Scientist: The target is the HAD hydrolase-like protein from Dermacoccus: MPIHRATGFKVALTTGFTRDVADMVLDGVGWRVGPLEDGGMVDALVTADEVAAGRPAPYMTFRAMERAGVVDVRRVVVAGDTGADLVAGTRSGAGLVAGVLSGSVSRETLEASPHTHVLPSVVEVLQEACPQ

The starting minibinder is: SPEKLIVATLKLGPFPLPPVDLSTPAGRVEHLKGPFLAFMKKYEDEFLAKNPDFIKDYNAIKNSTSIDEIKKLIRKFIKKNAKLIASKLPK

Folding the sequences together gives this model.
């Protein structure tokens, strides 16, 4: 499982790719988008060409909420590895906006952007977000 | 209690990218391939280490003006490099 699909979480991916390219990438690596009970690796995929503007605008986060059926933005966790990801998460009003150090961007750069946490990876983000 | 949503980035290319003119065929071609070319460039050292044909593959996509050919080339590249590409997906 690419992202922990534990109880209480829906998972959405956002991407700067167009829908066509994103679909080709996920198909080529064997990832299915859909509910876990149908063998889905993630519940939703949102691409930049499906919104009025990509990151750092919050629109892909809002579209992910719509697709996942999550209505309270304070229950949203954004995990990103760039400043644009963190700005988008913060602008959305997400309850947790985490910069992850598993990407190529330095801690200093991530810490310069609005955030709630800077953590080593998505694993730590899920641990921080899960009260269970 | 309502379920929580984690939003993670499938981010495979550098930002920002140059704007494109979608009213022209050339702009629509660039819109399709540009983000993928940027992704290939971002990880070029890793692709080169595993794929001696990387430069040829990159240039074939870059130089094509056919939507259908570009899609075929992208699919071929993804299949050839599936393990490395999968390693860049969020975990």
């Amino acid at each position: 499982m690419p992202i922990h699909r534990a109880t209480g979480f829906k998972v959405a991916l956002t991407t700067g790719f167009t829908r066509d390219v994103a679909d080709m990438v996920l198909d080529g690596v064997g990832w299915r988008v859909g509910p876990l009970e149908d063998g889905g690796m993630v519940d939703a995929l949102v691409t930049a060409d499906e919104v009025a503007a990509g990151r750092p605008a919050p629109y892909m986060t809002f579209r992910a909420m719509e697709r996942a059926g999550v209505v309270d933005v304070r229950r949203v966790v954004v995990a990103g590895d760039t400043g644009a990801d963190l700005v988008a998460g913060t602008r959305s009003g997400a309850g947790l906006v985490a910069g992850v150090l598993s990407g190529s961007v330095s801690r200093e750069t991530l810490e310069a952007s609005p955030h709630t946490h800077v953590l080593p990876s998505v694993v730590e983000v899920l641990q921080e977000a899960c009260p269970q | 209690s309502p379920e929580k949503l984690i939003v993670a980035t499938l981010k495979l290319g550098p930002f920002p990218l140059p704007p494109v003119d979608l009213s022209t065929p050339a702009g629509r071609v660039e819109h399709l391939k540009g983000p993928f070319l940027a992704f290939m460039k971002k990880y070029e050292d890793e692709f080169l280490a595993k794929n001696p044909d990387f430069i040829k593959d990159y240039n074939a996509i870059k130089n094509s003006t056919s939507i259908d050919e570009i899609k075929k080339l992208i699919r071929k590249f993804i299949k050839k490099n599936a393990k490395l590409i999968a390693s860049k997906l969020p975990k």

All structures here are modelled, and every statement about binding is a prediction drawn from them, not a measurement.

The first variant gives the binder glutamine in place of Val7 and arginine in place of Lys71. What happens?

Colleague: Val7 makes backbone hydrogen bonds with target Val77 and Ala79, while Lys71 touches target Met24 and forms a salt bridge with Asp20. Predicted binding stays about the same, so the starting sequence remains the working design. Those contacts survive, and glutamine adds a hydrogen bond to target Thr61, perhaps offset by the cost of taking its amide out of water.

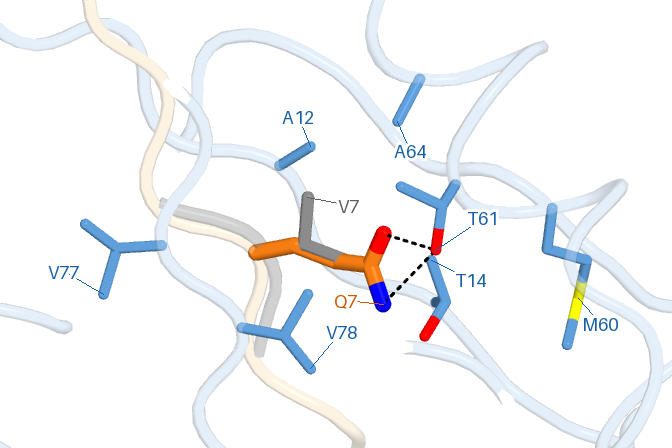
Glutamine in place of Val7 near target Thr14, Thr61 and Val78, with the old side chain gray, the new one orange and target residues blue. Each close-up shows one of several predicted models, with close polar atoms joined by dashes; the text follows the consensus of the predictions, so the two can differ.

Scientist: What about leucine in place of Phe36, with methionine in place of the binder's Arg75?

Colleague: Phe36 rests against target Phe17 and Val21, and Arg75 against target Met24. The pair is expected to hurt and is dropped. Methionine still meets Met24, but leucine loses Val21 and only grazes Phe17. Thinner packing may be responsible, though neither change is isolated.

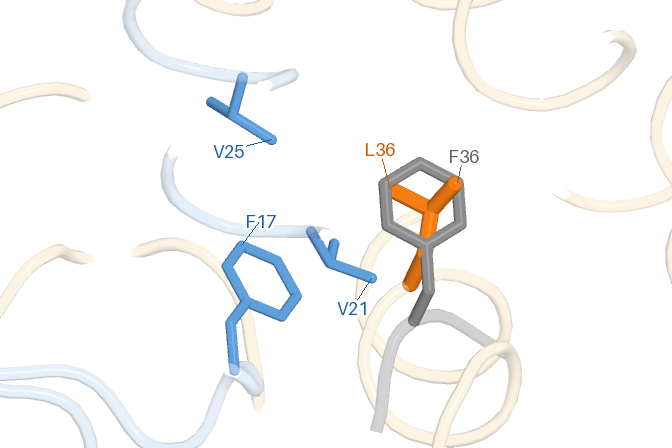
Leucine in place of Phe36, beside target Phe17, Val21 and Val25.

Scientist: And valine in place of Pro35, with leucine in place of Ile78?

Colleague: These helix residues touch target Phe17 and the Met24, Val25 and Gly28 patch, respectively. This variant is predicted to bind more weakly. Both replacements keep their partners, but binder Phe15, His31 and Phe36 lose contacts along the target loop from Gly16 to Thr18, suggesting a shifted fit.

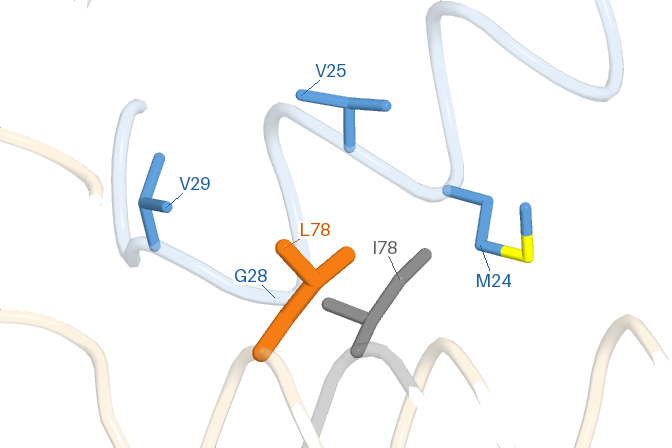
Leucine in place of Ile78, near target Met24, Val25 and Gly28.

Scientist: What does glycine in place of Phe36 do alone?

Colleague: It removes the ring lying against target Phe17 and Val21, and is expected to hurt greatly. No reliable bound arrangement emerges, so the new contacts are unknown. Glycine probably leaves a hydrophobic cavity and may destabilize the binder's first helix.

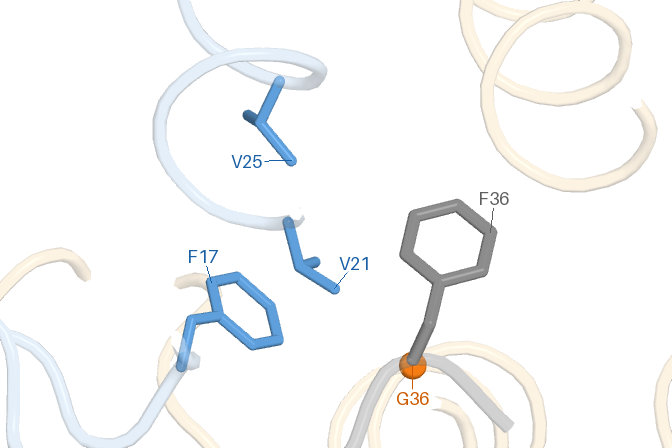
Glycine in place of Phe36, with target Phe17, Val21 and Val25.

Scientist: How about tyrosine in place of Ile6 and methionine in place of Pro90?

Colleague: On the binder's strand, Ile6 contacts target Phe9, Val11, Val77 and Leu126; in the tail, Pro90 touches target Ile3. Little difference is predicted, and neither change is kept. Tyrosine preserves the backbone hydrogen bonds, while methionine reaches target Leu13 and Trp31. Wider contact apparently need not mean a better fit.

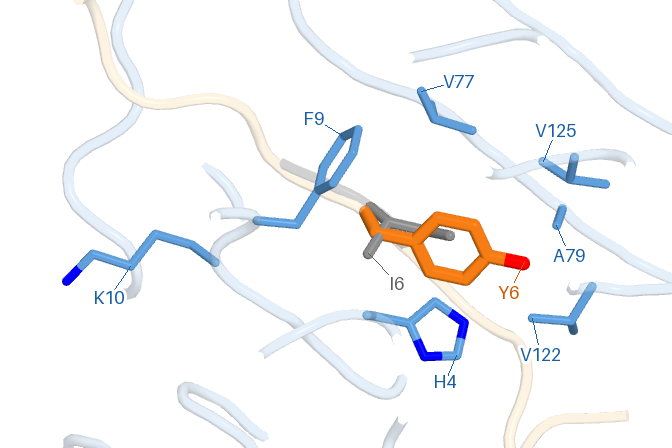
Tyrosine in place of Ile6, among target His4, Phe9, Val77 and Val125.

Scientist: Suppose the binder has valine in place of Lys4 and tyrosine in place of Thr9?

Colleague: Lys4 pairs its backbone with target Gly8 and Lys10 and also bonds to Ala129; Thr9 hydrogen-bonds to target Arg55 and Asp85. The expected effect is neutral. Valine keeps the pairing but loses Ala129, and tyrosine bonds instead to target Thr61 and Ala79, so gains and losses may cancel.

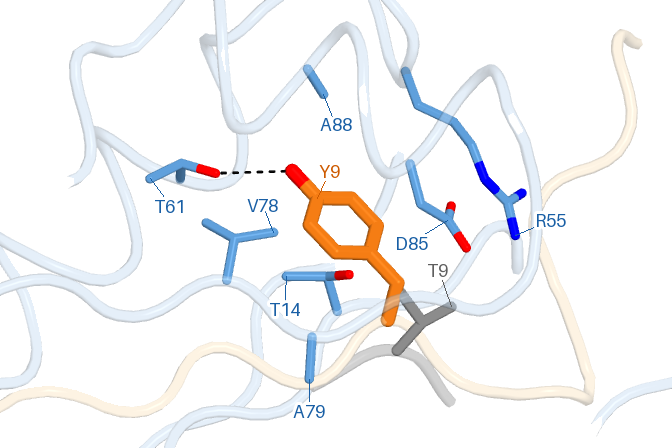
Tyrosine in place of Thr9, near target Arg55, Thr61 and Asp85.

Scientist: What about tyrosine in place of Glu3?

Colleague: Glu3, just before the strand, touches target Gly8 and forms a salt bridge with Lys10. The variant is predicted to bind more tightly and becomes the working design. Tyrosine lies against different target residues: Arg75, Val77, Gly95, Leu96 and Ala129. Binder Lys4 also gains a backbone hydrogen bond with target Arg75. Covering this largely nonpolar patch probably outweighs the lost salt bridge.

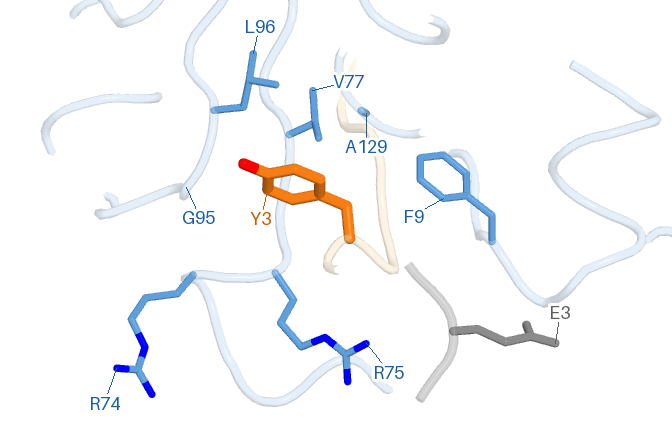
Tyrosine in place of Glu3 near target Arg75, Val77 and Leu96, with the old binder laid onto the new pose.

Scientist: Then valine in place of Tyr3, together with leucine in place of Phe36?

Colleague: Tyr3 covers that patch, and Phe36 now touches target Val21 and Val25. Predicted binding is essentially unchanged, so both rings stay. Valine retains target Val77 and Ala129. Leucine this time reaches both target Phe17 and Val21, which may explain why it is tolerated here.

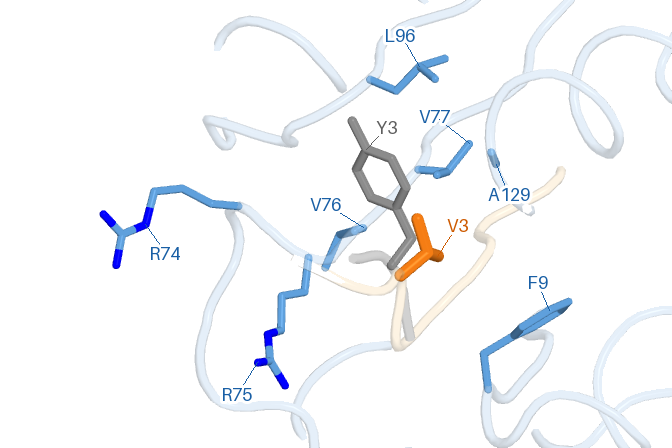
Valine in place of Tyr3, near target Val77, Leu96 and Ala129.

Scientist: What follows from glutamate in place of Phe15 and valine in place of Lys91?

Colleague: Both sit in loops, Phe15 just brushing target Arg55 and Lys91 target Met1. Together the changes are expected to help, and both join the working design. Their own contacts remain faint, but binder Lys11 and Pro14 gain hydrogen bonds to target Ser102 and Arg55, respectively. A negative charge near Arg55 may be favorable, though the contacts don't settle which change matters.

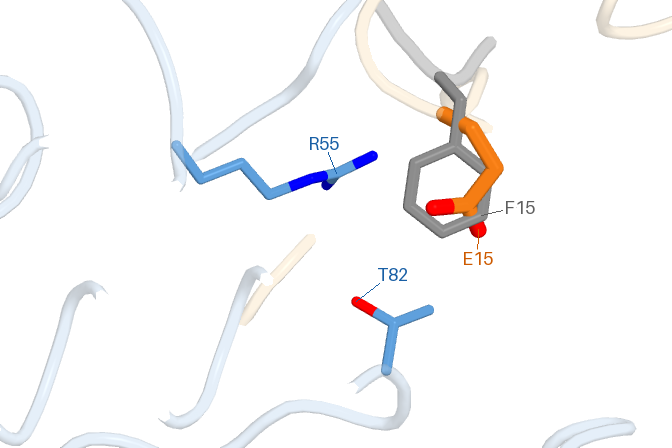
Glutamate in place of Phe15, near target Arg55 and Thr82.

Scientist: And tyrosine in place of Leu10, with methionine in place of Ile78?

Colleague: Leu10 makes a backbone hydrogen bond with target Thr14 and touches Thr15 and Phe17; Ile78 covers target Met24, Val25 and Gly28. The combination is expected to hurt. Tyrosine gives up those contacts, only skimming target Leu13 and Thr14, and methionine loses Met24. Either loss could matter when little makes up for it.

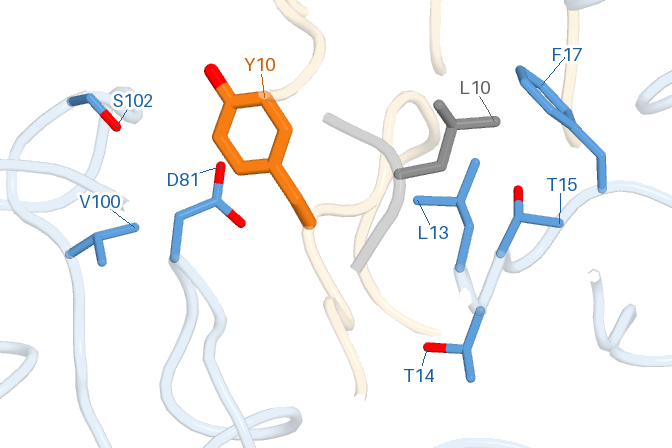
Tyrosine in place of Leu10, near target Leu13, Thr14 and Phe17.

Scientist: What about alanine in place of Leu5 and proline in place of the binder's Arg75?

Colleague: Leu5 nestles among target Val11, Met65, Ala68, Val70 and Val76, while Arg75 touches target Met24. This variant is predicted to bind more weakly. Alanine loses that hydrophobic cluster; proline keeps Met24 but lacks the backbone hydrogen that a helix uses for bonding. An emptied pocket, a strained helix or both could explain it.

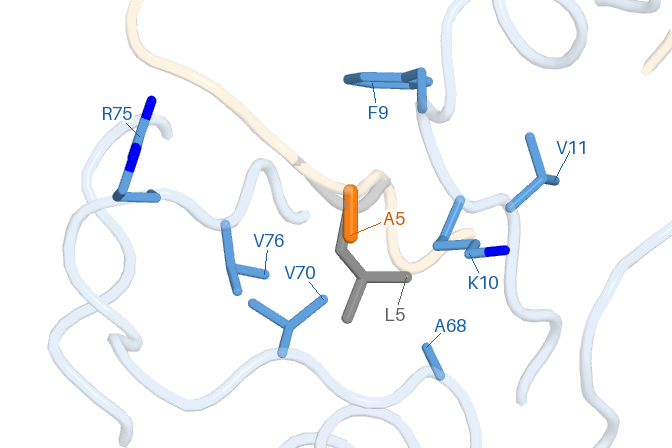
Alanine in place of Leu5, among target Val11, Ala68, Val70 and Val76.

Scientist: How does leucine in place of Tyr3 fare with isoleucine in place of Leu89?

Colleague: Tyr3 occupies the patch around target Val77, and Leu89 meets target Leu26 and Trp31. These changes are expected to hurt. Leu3 loses target Gly95, and Ile89 loses Leu26. Since valine is tolerated at position 3 in another variant, the change at 89 may contribute, but it isn't isolated.

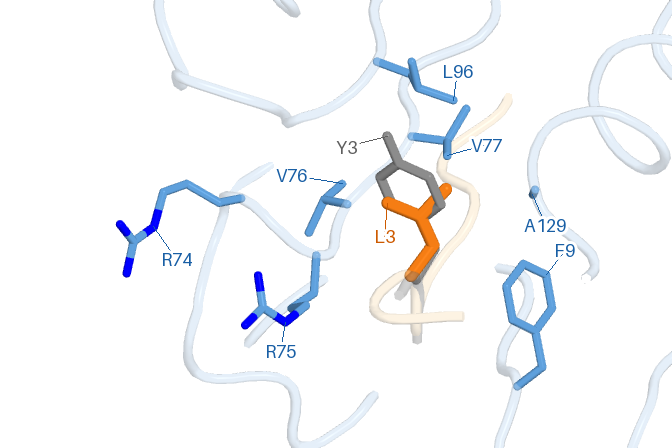
Leucine in place of Tyr3, near target Arg75, Val77 and Leu96.

Scientist: And leucine in place of Ile6, with glutamine in place of His31?

Colleague: Ile6 sits among target Phe9, Val11, Val77 and Leu126, and His31 touches target Thr18 and Asp49. Predicted binding hardly moves, leaving the working design as it is. Leucine keeps all of isoleucine's partners, as suits a similar side chain. Glutamine loses Asp49, suggesting that contact is dispensable.

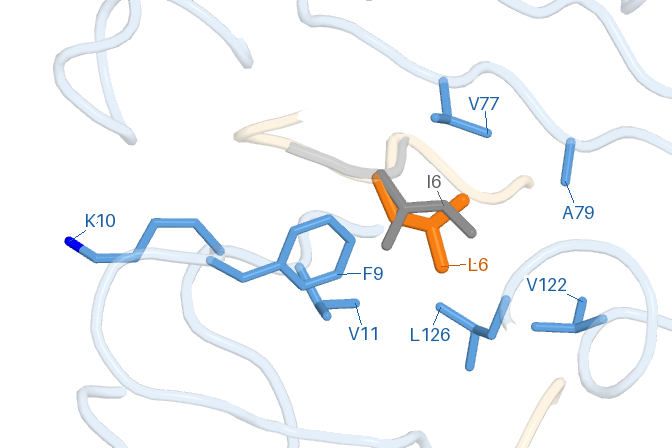
Leucine in place of Ile6, among target Phe9, Val11, Val77 and Leu126.

Scientist: What about threonine in place of Ile6 alone?

Colleague: Besides that packing, Ile6 pairs its backbone with target Lys10 and Ala12. The change is expected neither to help nor to hurt. Threonine loses target Val11 but keeps the pairing. Tyrosine and leucine keep it too, so the backbone seems more important here than the exact side chain.

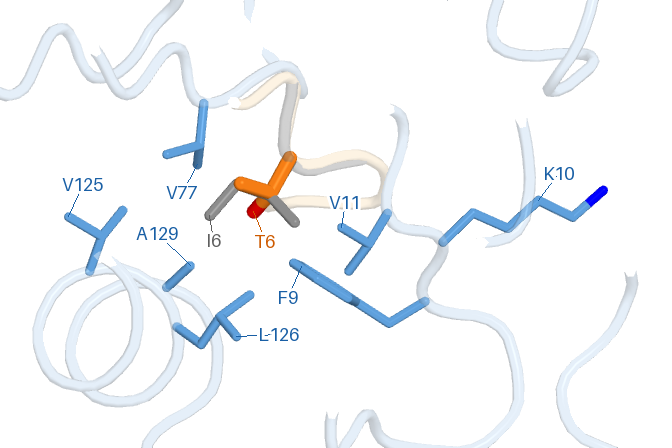
Threonine in place of Ile6, near target Phe9, Val77 and Leu126.

Scientist: Suppose there is serine in place of Lys4 and leucine in place of Ala8?

Colleague: Lys4 lies against target Val70 and the like-charged Arg75; Ala8 pairs its backbone with target Ala12 and Thr14. The variant is predicted to bind about as tightly and isn't carried forward. Serine hydrogen-bonds to that arginine, and leucine reaches target Val11, Leu13 and Val122. Contacts lost by binder Ile6, Val7 and Lys11 may offset these gains.

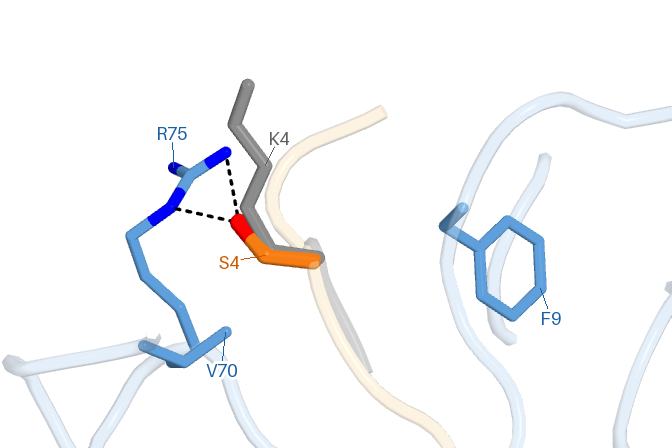
Serine in place of Lys4, beside target Phe9, Val70 and Arg75.

Scientist: What does methionine in place of Phe36 do?

Colleague: In the working design, Phe36 leans on target Val21. Methionine is expected to hurt. It touches target Phe17 instead, and binder Thr9 loses its packing against target Asp85. As with the leucine variants, the outcome seems to follow whether position 36 still reaches Val21.

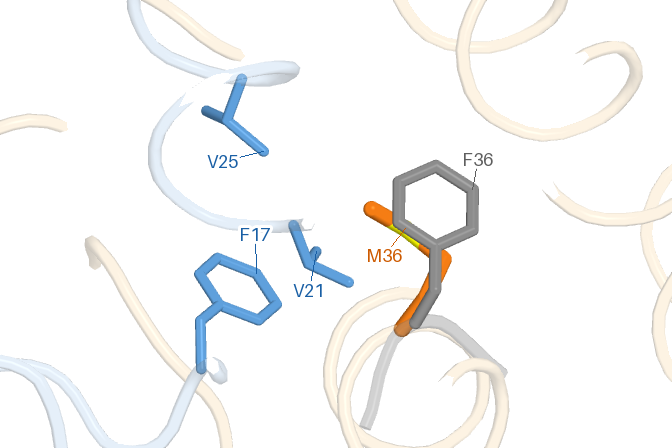
Methionine in place of Phe36, near target Phe17, Val21 and Val25.

Scientist: How about proline in place of Leu10 and aspartate in place of Gly13?

Colleague: Leu10 bonds to target Thr14 and rests on Thr15 and Phe17, both of which Gly13 scarcely reaches. This variant is predicted to bind more tightly, and both changes enter the working design. Proline makes little contact, but aspartate hydrogen-bonds to target Thr15 and the Gly16 backbone and forms a salt bridge with Arg55. That polar network plausibly repays the loss of leucine, although proline could also contribute by stiffening the loop.

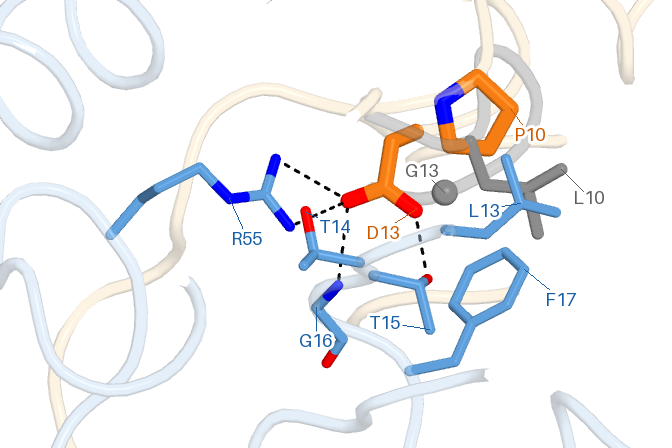
Aspartate in place of Gly13 and proline in place of Leu10, near target Thr14, Thr15, Gly16 and Arg55.

Scientist: And tyrosine in place of His31, with valine in place of Ile74?

Colleague: His31 touches target Thr18, and Ile74 target Met24. No clear shift in binding is predicted, so neither change is kept. Both contacts persist, and tyrosine adds a hydrogen bond to the backbone of target Asp49, perhaps worth little against competing water.

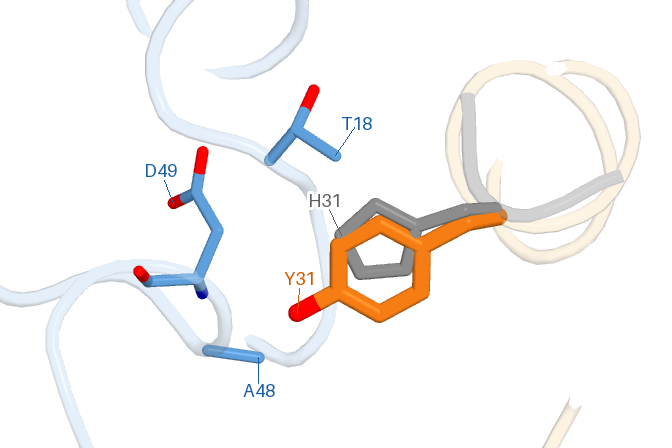
Tyrosine in place of His31, near target Thr18, Ala48 and Asp49.

Scientist: Which design comes out best overall?

Colleague: The one with tyrosine in place of Glu3, proline in place of Leu10, aspartate in place of Gly13, glutamate in place of Phe15 and valine in place of Lys91. It is predicted to bind far more tightly than the start, with a confidently modelled interface: SPYKLIVATPKLDPEPLPPVDLSTPAGRVEHLKGPFLAFMKKYEDEFLAKNPDFIKDYNAIKNSTSIDEIKKLIRKFIKKNAKLIASKLPV

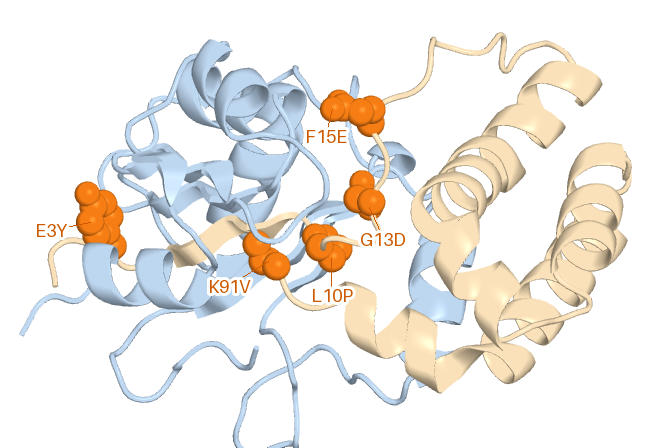
The whole final complex, with the target pale blue, the binder pale orange and side chains that differ from the start as orange spheres.

Scientist: So what does this target want from a binder?

Colleague: The predictions favor a strand whose backbone pairs with target Lys10 to Thr14 on one side and Arg75 to Ala79 on the other. They favor leucine in the hydrophobic pocket at binder position 5 and tyrosine over glutamate at 3, while position 6 accepts varied side chains. In the following loop, they favor acidic residues at 13 and 15, near target Arg55, though each arrives with a partner change.

On the binder's helices, they favor phenylalanine at 36 against target Val21, isoleucine at 78 against target Met24 and Val25, and leucine at 89 against target Leu26 and Trp31, the last two inferred from paired changes. They argue most strongly against glycine at 36, also against methionine there, and, less certainly, against shrinking Leu5 or putting proline at binder position 75.